Researcher: Let's start with the surface the binder covers: a strongly charged, mostly helical patch, with a strand and a loop at its edge. The target is a KTSC domain-containing protein from Actinomycetes, and the binder is a nanobody. Both are numbered sequentially along the chains shown here.
Target: MDFQDLAVDRERRFSLGRETTTEQFYLSIPVALRLVDAEEYYRLTPEEFSRFREDPEAAGRLADRCRQRLEDPRLLVAPGPERGVG
Starting nanobody, the first baseline: QVQLQESGGGLVQPGGSLRLSCAASGRPSDSYGMSWFRQAPGKEREFVAVAVWFNGNTFYADSVQGRFTVSRDDAKNTVYLQMNSLKPEDTAVYYCAILIDSGGSLEYSYWGQGTQVTVSA

Modelled complex:
């Protein structure tokens, strides 16, 4: 998998991008593991991606749901047993 | 209007197995996956499992992890719940629902009528 960020929102702590192997769009959030920082990647449809690029408040609301683990079915990569906090 | 029909419930002894089915009359265009929930008498409905369409991933509640397996037959618009090592605590009405991507939020909709599973000696 090859995740390529296209936009970063530092204030709301998310990125928007594309995974080039499967050509999936994503929203990613930073998560803190015990010893390292990592990312969780959540699938977006092309329509969601286009909308979130123009509406960072809406993207931020999805990012908040992701931090609450309400959007786990979108995950492109399964979290490990020691899943961090976003 | 999509309709879901559960089947395969019944009475089984502790340690036994059952396989539930959920047949859908169709698949909404915003369908993200298909899920199982359960509700015991006097308790809130709780998540059991979901199968996700786009990558085939499955997710399980902690209480059933390792004992239950969700699978699907796309040609029949059907998902299954294989329940092994059943315990009295698994006694509930089991419902299927469609996971929907509602414009940036995942929600469960199109609930079935439910099928009773009873685990008793």
């Amino acid at each position: 998998m090859d995740f390529q960020d296209l936009a970063v929102d530092r204030e709301r702590r998310f990125s928007l991008g594309r995974e080039t192997t499967t050509e999936q769009f994503y929203l990613s959030i930073p998560v803190a593991l015990r010893l390292v920082d990592a990312e969780e990647y959540y699938r977006l449809t092309p329509e969601e991606f286009s909308r979130f690029r123009e509406d960072p408040e809406a993207a931020g609301r999805l990012a908040d749901r992701c931090r609450q683990r309400l959007e786990d079915p979108r995950l492109l990569v399964a979290p490990g047993p020691e899943r961090g906090v976003g | 209007q999509v309709q879901l029909q559960e089947s395969g419930g019944g009475l089984v002894q502790p340690g036994g197995s059952l396989r539930l089915s959920c047949a859908a009359s169709g698949r909404p265009s915003d369908s993200y996956g298909m899920s199982w929930f359960r509700q015991a008498p006097g308790k809130e409905r709780e998540f059991v499992a979901v199968a996700v369409w786009f990558n085939g991933n499955t997710f399980y509640a902690d209480s059933v992890q390792g004992r239950f397996t969700v699978s699907r037959d796309d040609a029949k618009n059907t998902v299954y719940l294989q329940m092994n090592s059943l315990k009295p605590e698994d006694t509930a009405v089991y419902y299927c629902a469609i996971l929907i991507d509602s414009g940036g939020s995942l929600e469960y909709s199109y609930w079935g009528q439910g099928t009773q599973v009873t685990v008793s000696a």
What does the nanobody touch?

Modeller: Its CDR1 and CDR2 lean on the end of a target helix. Tyr32, Val52, Phe54 and Phe59 pack around the target's Asp72, Pro73 and Arg74, and Phe54 also reaches the target's Arg43 and Leu76. In CDR3, Leu99 packs on Pro73 and Asp101 forms a salt bridge with Arg74, though it sits close to the like-charged Glu48. Further along, Gly103, Gly104, Ser105 and Leu106 meet the target's Glu48, Arg51, Arg65, Glu71, Pro73 and Arg74. These structures, and all the effects we discuss, are a structural model's predictions: plausible, but not tested by experiment.

Researcher: Take Leu106→Arg in CDR3, a greasy side chain exchanged for a charged one. How does that mutant fare?

Modeller: It ranks far worse than the baseline, which stays in place. Leu106 packs on the target's Glu71, Pro73 and Arg74, while its backbone hydrogen-bonds to Arg65 and Glu71. The model finds no dependable placement for Arg106. Two arginines nearby on the target probably make another positive charge unwelcome.

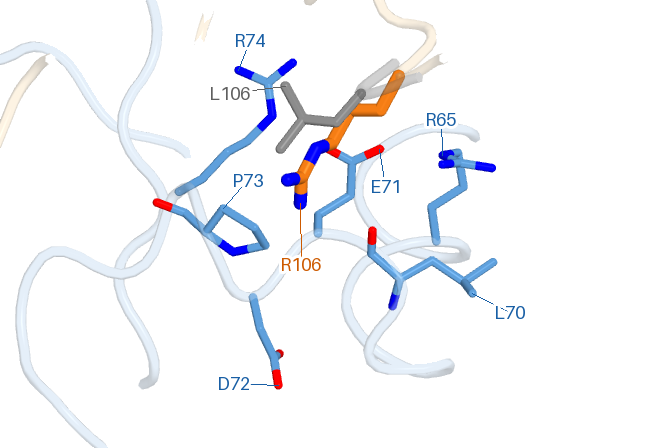
Leu106→Arg laid onto the earlier design's pose, with the old side chain gray, the new one orange, and the target's Arg65, Leu70, Glu71, Asp72, Pro73 and Arg74 blue. Here and below, any dashes link polar atoms that lie close in one sampled model; the text goes by what most predictions agree on, which may be fewer bonds.

Researcher: And Leu106→Phe, which stays hydrophobic but adds an aromatic ring?

Modeller: The modelled interface deteriorates badly, so the baseline still has Leu106. The leucine's packing on the target's Glu71, Pro73 and Arg74 has no reliable replacement, as the position of Phe106 is itself uncertain. Being hydrophobic is apparently not enough here; the ring may be too bulky.

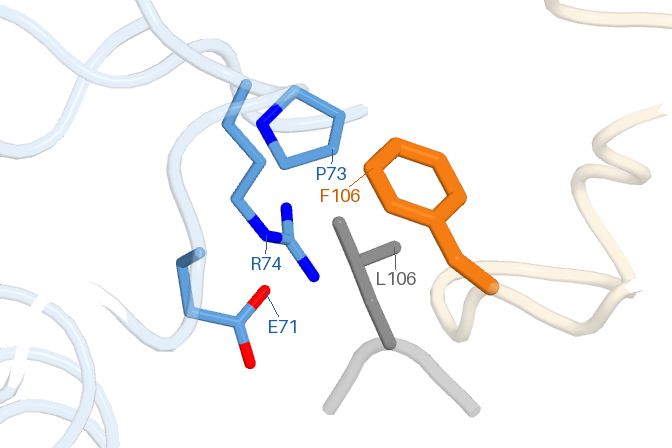
Leu106→Phe beside the target's Glu71, Pro73 and Arg74.

Researcher: Next is Gly103→Trp, also in CDR3. What happens when the smallest residue becomes the largest?

Modeller: Predicted affinity is about level with the baseline, and the change is not carried forward. The backbone of residue 103 keeps its hydrogen bond to the target's Arg51, and the new ring packs on Glu47 and Arg51. The contacts alone don't show why this added packing brings no predicted gain.

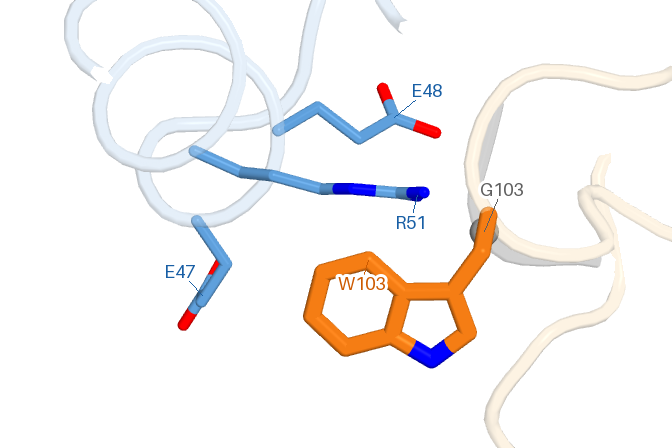
Gly103→Trp beside the target's Glu47, Glu48 and Arg51.

Researcher: Consider Val50→Trp, at the start of CDR2.

Modeller: That mutant ranks far worse, and Val50 stays. In the baseline, Val50 makes only slight contact with the target's Pro73. Trp50 has no trustworthy pose, perhaps because there is little room for so large a side chain.

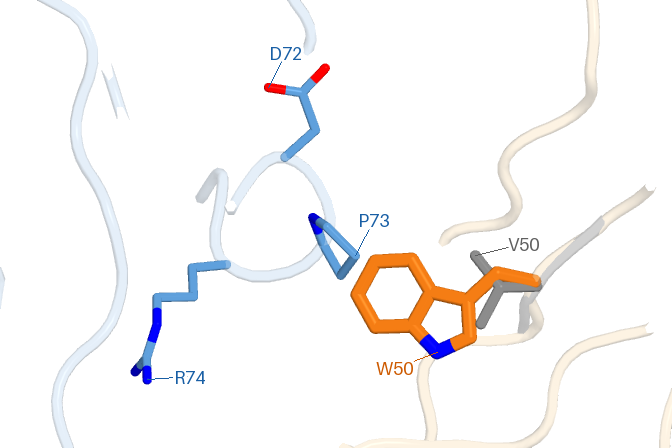
Val50→Trp laid onto the earlier design's pose, near the target's Asp72, Pro73 and Arg74.

Researcher: What about Ser105→Leu, a small polar residue made larger and greasy?

Modeller: Predicted affinity is much lower, so the baseline is unchanged. Ser105 packs on the target's Arg65, but Leu105 only grazes it. Neighbours suffer too: Asp101 loses its salt bridge with the target's Arg74, and the backbone hydrogen bonds from Gly103 to Arg51 and from Leu106 to Arg65 disappear. Asn57 gains a hydrogen bond to the backbone of the target's Leu75, which evidently doesn't compensate. A greasy side chain probably suits charged Arg65 poorly.

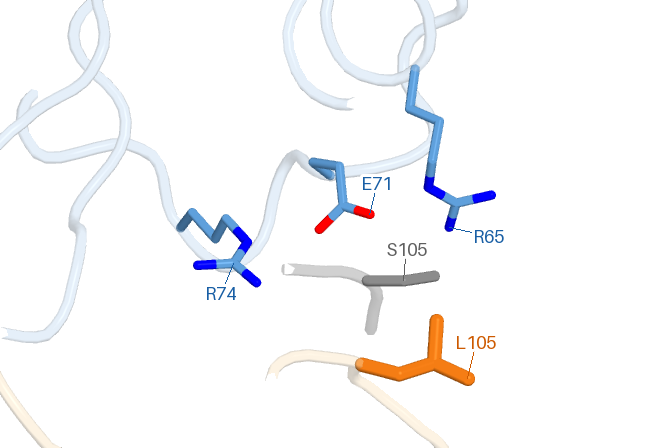
Ser105→Leu beside the target's Arg65, Glu71 and Arg74.

Researcher: Back to position 106, with Leu106→Pro.

Modeller: The modelled interface is far poorer than the baseline's, and Leu106 remains. The leucine contributes both packing and backbone hydrogen bonds, and the model can't say with confidence where Pro106 sits. Proline's rigid ring may disturb the backbone that makes those bonds.

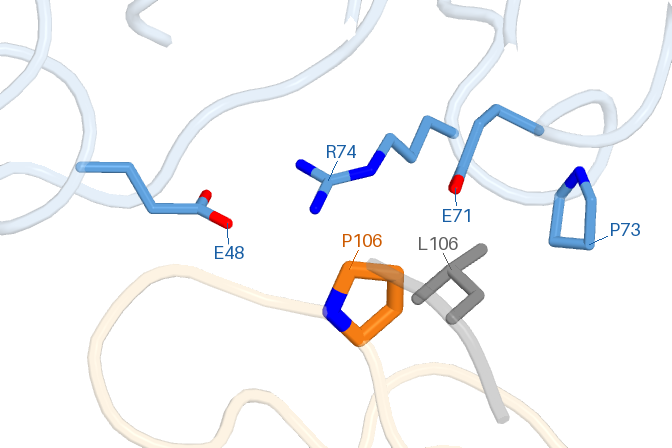
Leu106→Pro near the target's Glu48, Glu71, Pro73 and Arg74.

Researcher: Now Gly104→Gln, which gives a bare stretch of CDR3 a polar side chain.

Modeller: It ranks worse, a plain loss though not among the most severe, and the baseline keeps Gly104. The glycine's backbone hydrogen bond to the target's Glu48 is gone. Gln104 makes only faint contact with the target's Glu48, Arg51, Leu62 and Arg74, which probably doesn't repay that loss.

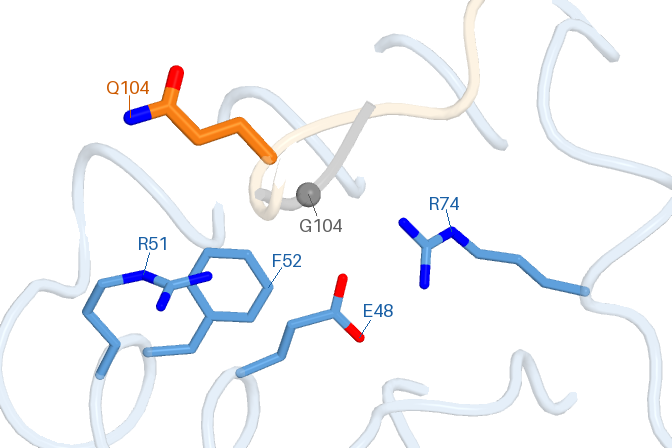
Gly104→Gln beside the target's Glu48, Arg51, Phe52 and Arg74.

Researcher: How does Leu106→Trp compare?

Modeller: Its predicted affinity is far below the baseline's, so the leucine is retained. The packing on the target's Glu71, Pro73 and Arg74 is again replaced by a side chain the model cannot place securely. Trp106 is much larger than leucine, and size is a likely problem.

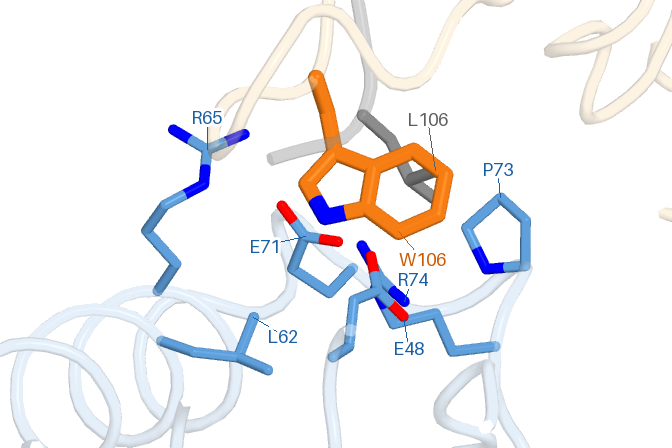
Leu106→Trp laid onto the earlier design's pose, near the target's Glu48, Leu62, Arg65, Glu71, Pro73 and Arg74.

Researcher: And Leu106→Tyr, an aromatic ring with a hydroxyl group?

Modeller: This mutant also ranks far worse, leaving the baseline as it was. Tyr106 has no well-defined pose in place of the leucine's contacts with Glu71, Pro73 and Arg74 of the target. Its bulk may again be at fault, and the added polar group brings no visible rescue.

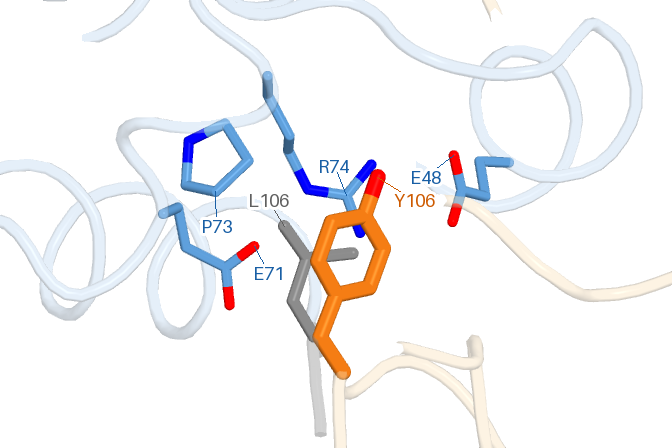
Leu106→Tyr laid onto the earlier design's pose, near the target's Glu48, Glu71, Pro73 and Arg74.

Researcher: Val52→Ile in CDR2 is a gentler change, adding a single methylene group.

Modeller: Even so, the modelled interface deteriorates greatly, and Val52 stays in the baseline. Both valine and isoleucine pack on the target's Pro73, so the contacts don't explain the drop.

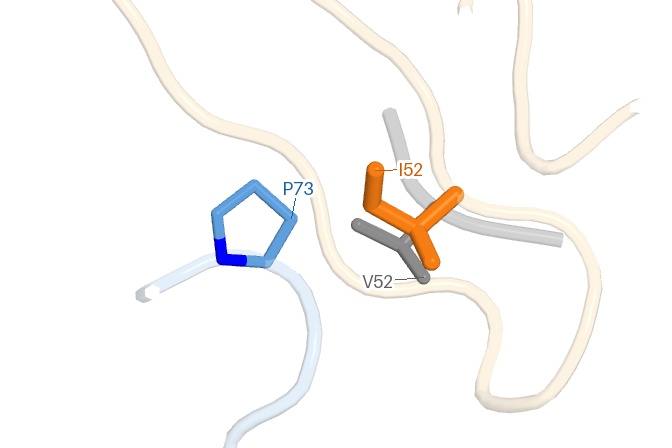
Val52→Ile against the target's Pro73.

Researcher: What does the charge reversal Asp101→Arg do in CDR3?

Modeller: Predicted affinity falls a long way, and the baseline keeps Asp101. The aspartate forms a salt bridge with the target's Arg74, despite the nearby negative charge of Glu48. Arg101 can't make that bridge and would more likely repel Arg74; its own position is unresolved.

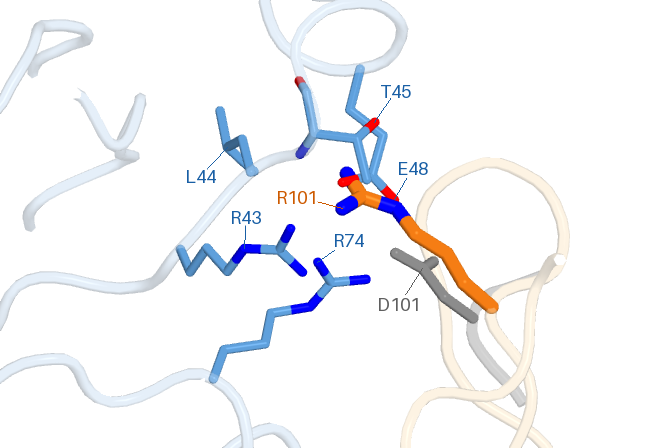
Asp101→Arg laid onto the earlier design's pose, near the target's Arg43, Leu44, Thr45, Glu48 and Arg74.

Researcher: Then Phe54→Leu in CDR2, hydrophobic for hydrophobic but without the ring.

Modeller: The mutant ranks far worse, so Phe54 is kept. Phe54 packs on the target's Arg43, Arg74 and Leu76, whereas Leu54 can't be positioned with confidence. The flat aromatic ring probably suits the two arginines better than leucine does.

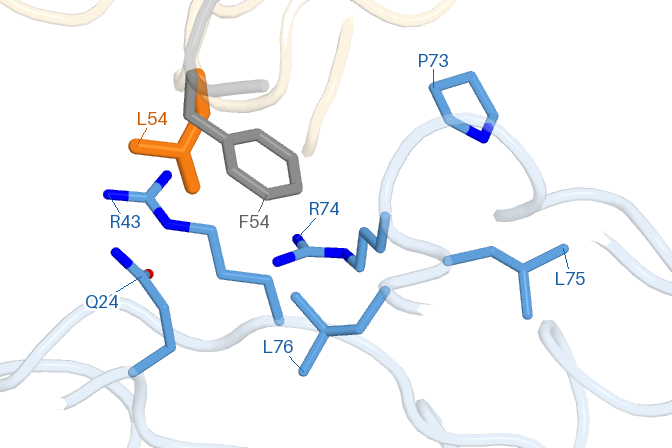
Phe54→Leu laid onto the earlier design's pose, near the target's Gln24, Arg43, Pro73, Arg74, Leu75 and Leu76.

Researcher: Leu99→Arg puts a charge near the start of CDR3. What follows?

Modeller: A much poorer modelled interface, with no change to the baseline. Leu99 packs on the target's Pro73, a contact between nonpolar side chains. Arg99 is left without a clear pose, and its charge is probably a poor match for that proline.

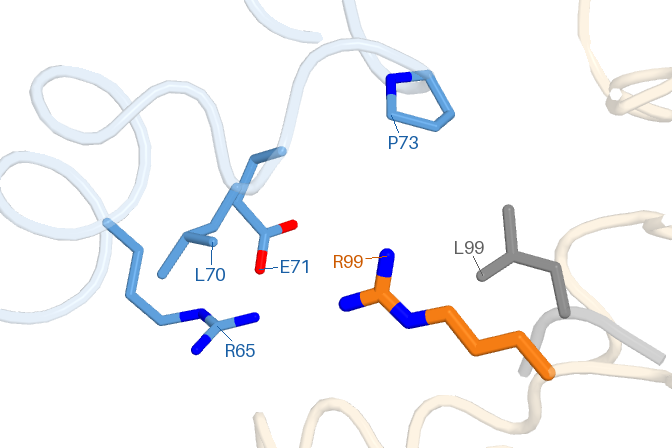
Leu99→Arg laid onto the earlier design's pose, near the target's Arg65, Leu70, Glu71 and Pro73.

Researcher: At position 104 again, what of Gly104→Ser?

Modeller: It ranks far worse, and the baseline still carries Gly104. The backbone hydrogen bond to the target's Glu48 is lost, as is the neighbouring one from Gly103 to Arg51. Ser104 has only marginal contact with Glu48, Arg51 and Arg74, and so short a side chain probably can't make up the difference.

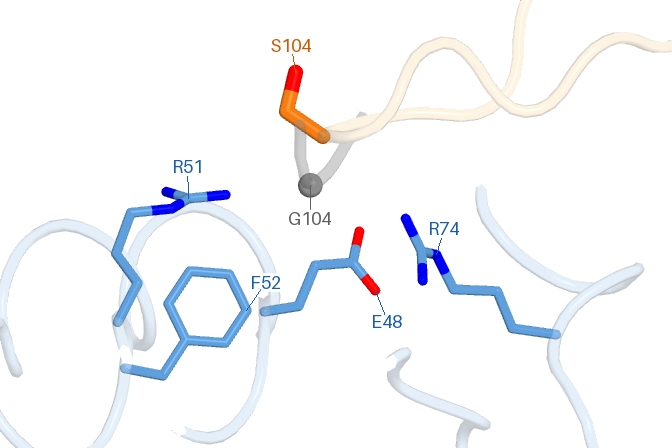
Gly104→Ser beside the target's Glu48, Arg51, Phe52 and Arg74.

Researcher: In CDR1, Tyr32→Ala removes nearly the whole side chain.

Modeller: Predicted affinity is far lower, so Tyr32 remains. Tyr32 packs on the target's Pro73 and Arg74. The model is unsure of the pose around Ala32, which is likely too small to fill the tyrosine's place.

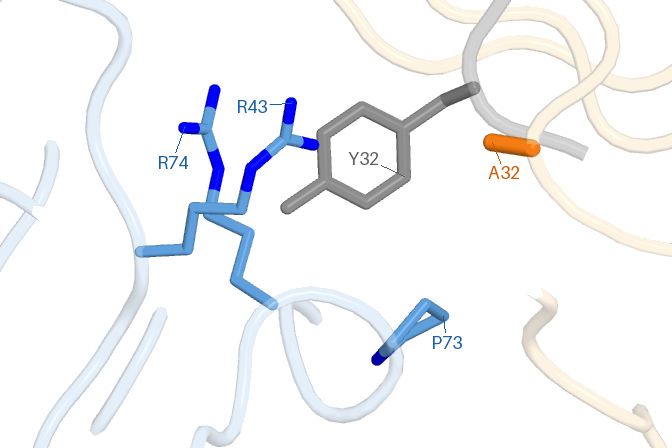
Tyr32→Ala near the target's Arg43, Pro73 and Arg74.

Researcher: And Tyr32→Phe, which keeps the ring but drops the hydroxyl?

Modeller: This one ranks better than the baseline and becomes the new baseline. Phe32 still packs on the target's Pro73 and Arg74, and it now packs on Arg43 as well. The backbone hydrogen bond from Leu106 to the target's Arg65 is lost, but the prediction improves regardless. The ring seems to matter here, and the hydroxyl does not.

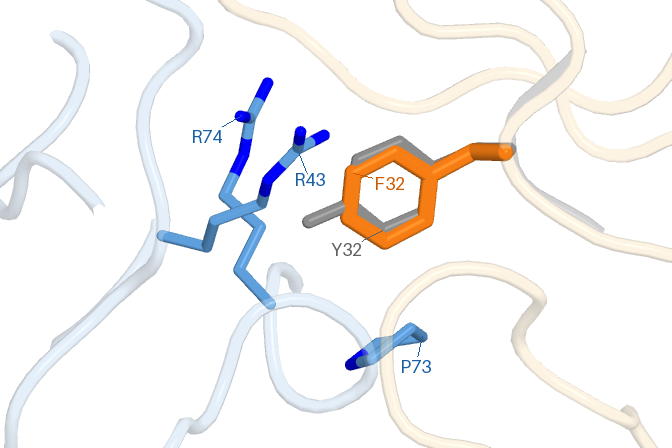
Tyr32→Phe beside the target's Arg43, Pro73 and Arg74.

Researcher: With Phe32 in place, consider Gly104→Tyr.

Modeller: The modelled interface improves again, and this mutant replaces the baseline. The backbone hydrogen bond from residue 104 to the target's Glu48 goes, as do Phe32's packing on Arg43 and a hydrogen bond between Ser105 and Arg65. In exchange, Tyr104 packs on the target's Arg51. An aromatic ring against an arginine is a favourable pairing, and it probably outweighs those losses.

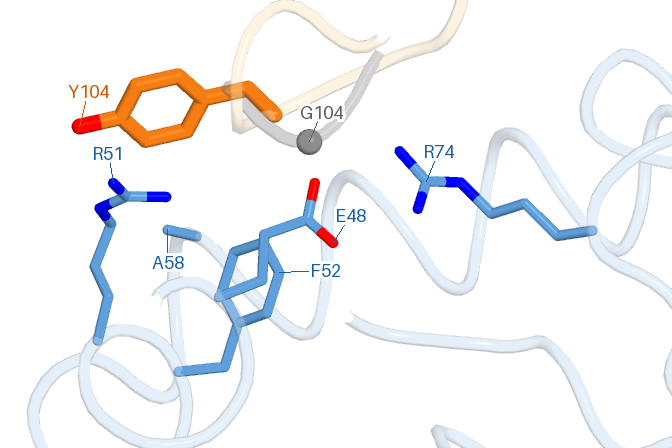
Gly104→Tyr beside the target's Glu48, Arg51, Phe52, Ala58 and Arg74.

Researcher: So which design ends up best?

Modeller: The one carrying both Tyr32→Phe and Gly104→Tyr. It ranks far better than the starting nanobody, and its interface is modelled with confidence.
Final nanobody: QVQLQESGGGLVQPGGSLRLSCAASGRPSDSFGMSWFRQAPGKEREFVAVAVWFNGNTFYADSVQGRFTVSRDDAKNTVYLQMNSLKPEDTAVYYCAILIDSGYSLEYSYWGQGTQVTVSA

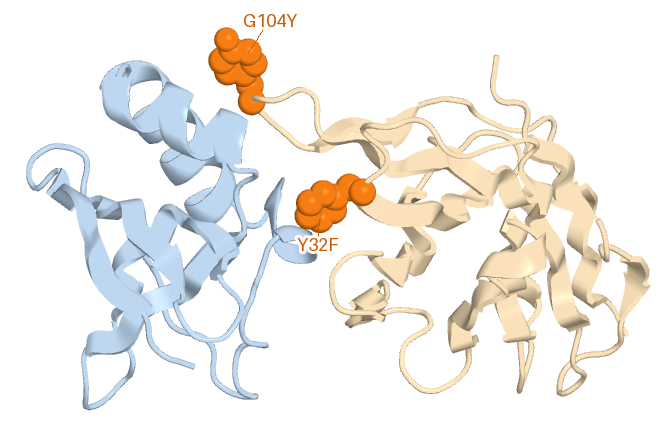
The whole final complex, with the target pale blue, the binder pale orange, and the side chains that differ from the start shown as orange spheres.

Researcher: What does this target want from a binder?

Modeller: The predictions favor a nonpolar, partly aromatic surface around the target's Pro73 and Arg74. Position 32 needs a ring, with phenylalanine ahead of tyrosine and alanine poor. Position 54 favors phenylalanine over leucine. Val52 and Leu99 are best left alone: even isoleucine does badly at 52, and arginine does at 99. Val50 should not become tryptophan.

Leu106 looks the least replaceable, as arginine, proline and all three aromatic residues rank far worse there. Asp101 should keep its negative charge to pair with the target's Arg74, and Ser105 should not become leucine.

Position 104 favors a side chain that truly packs on the target's Arg51. Tyrosine does, while glutamine and serine give up the glycine's hydrogen bond for little in return. One doubt remains: tyrosine was modelled only alongside Phe32, the other two only alongside Tyr32. Packing on Arg51 is no guarantee either, since tryptophan at 103 achieves it without a predicted gain.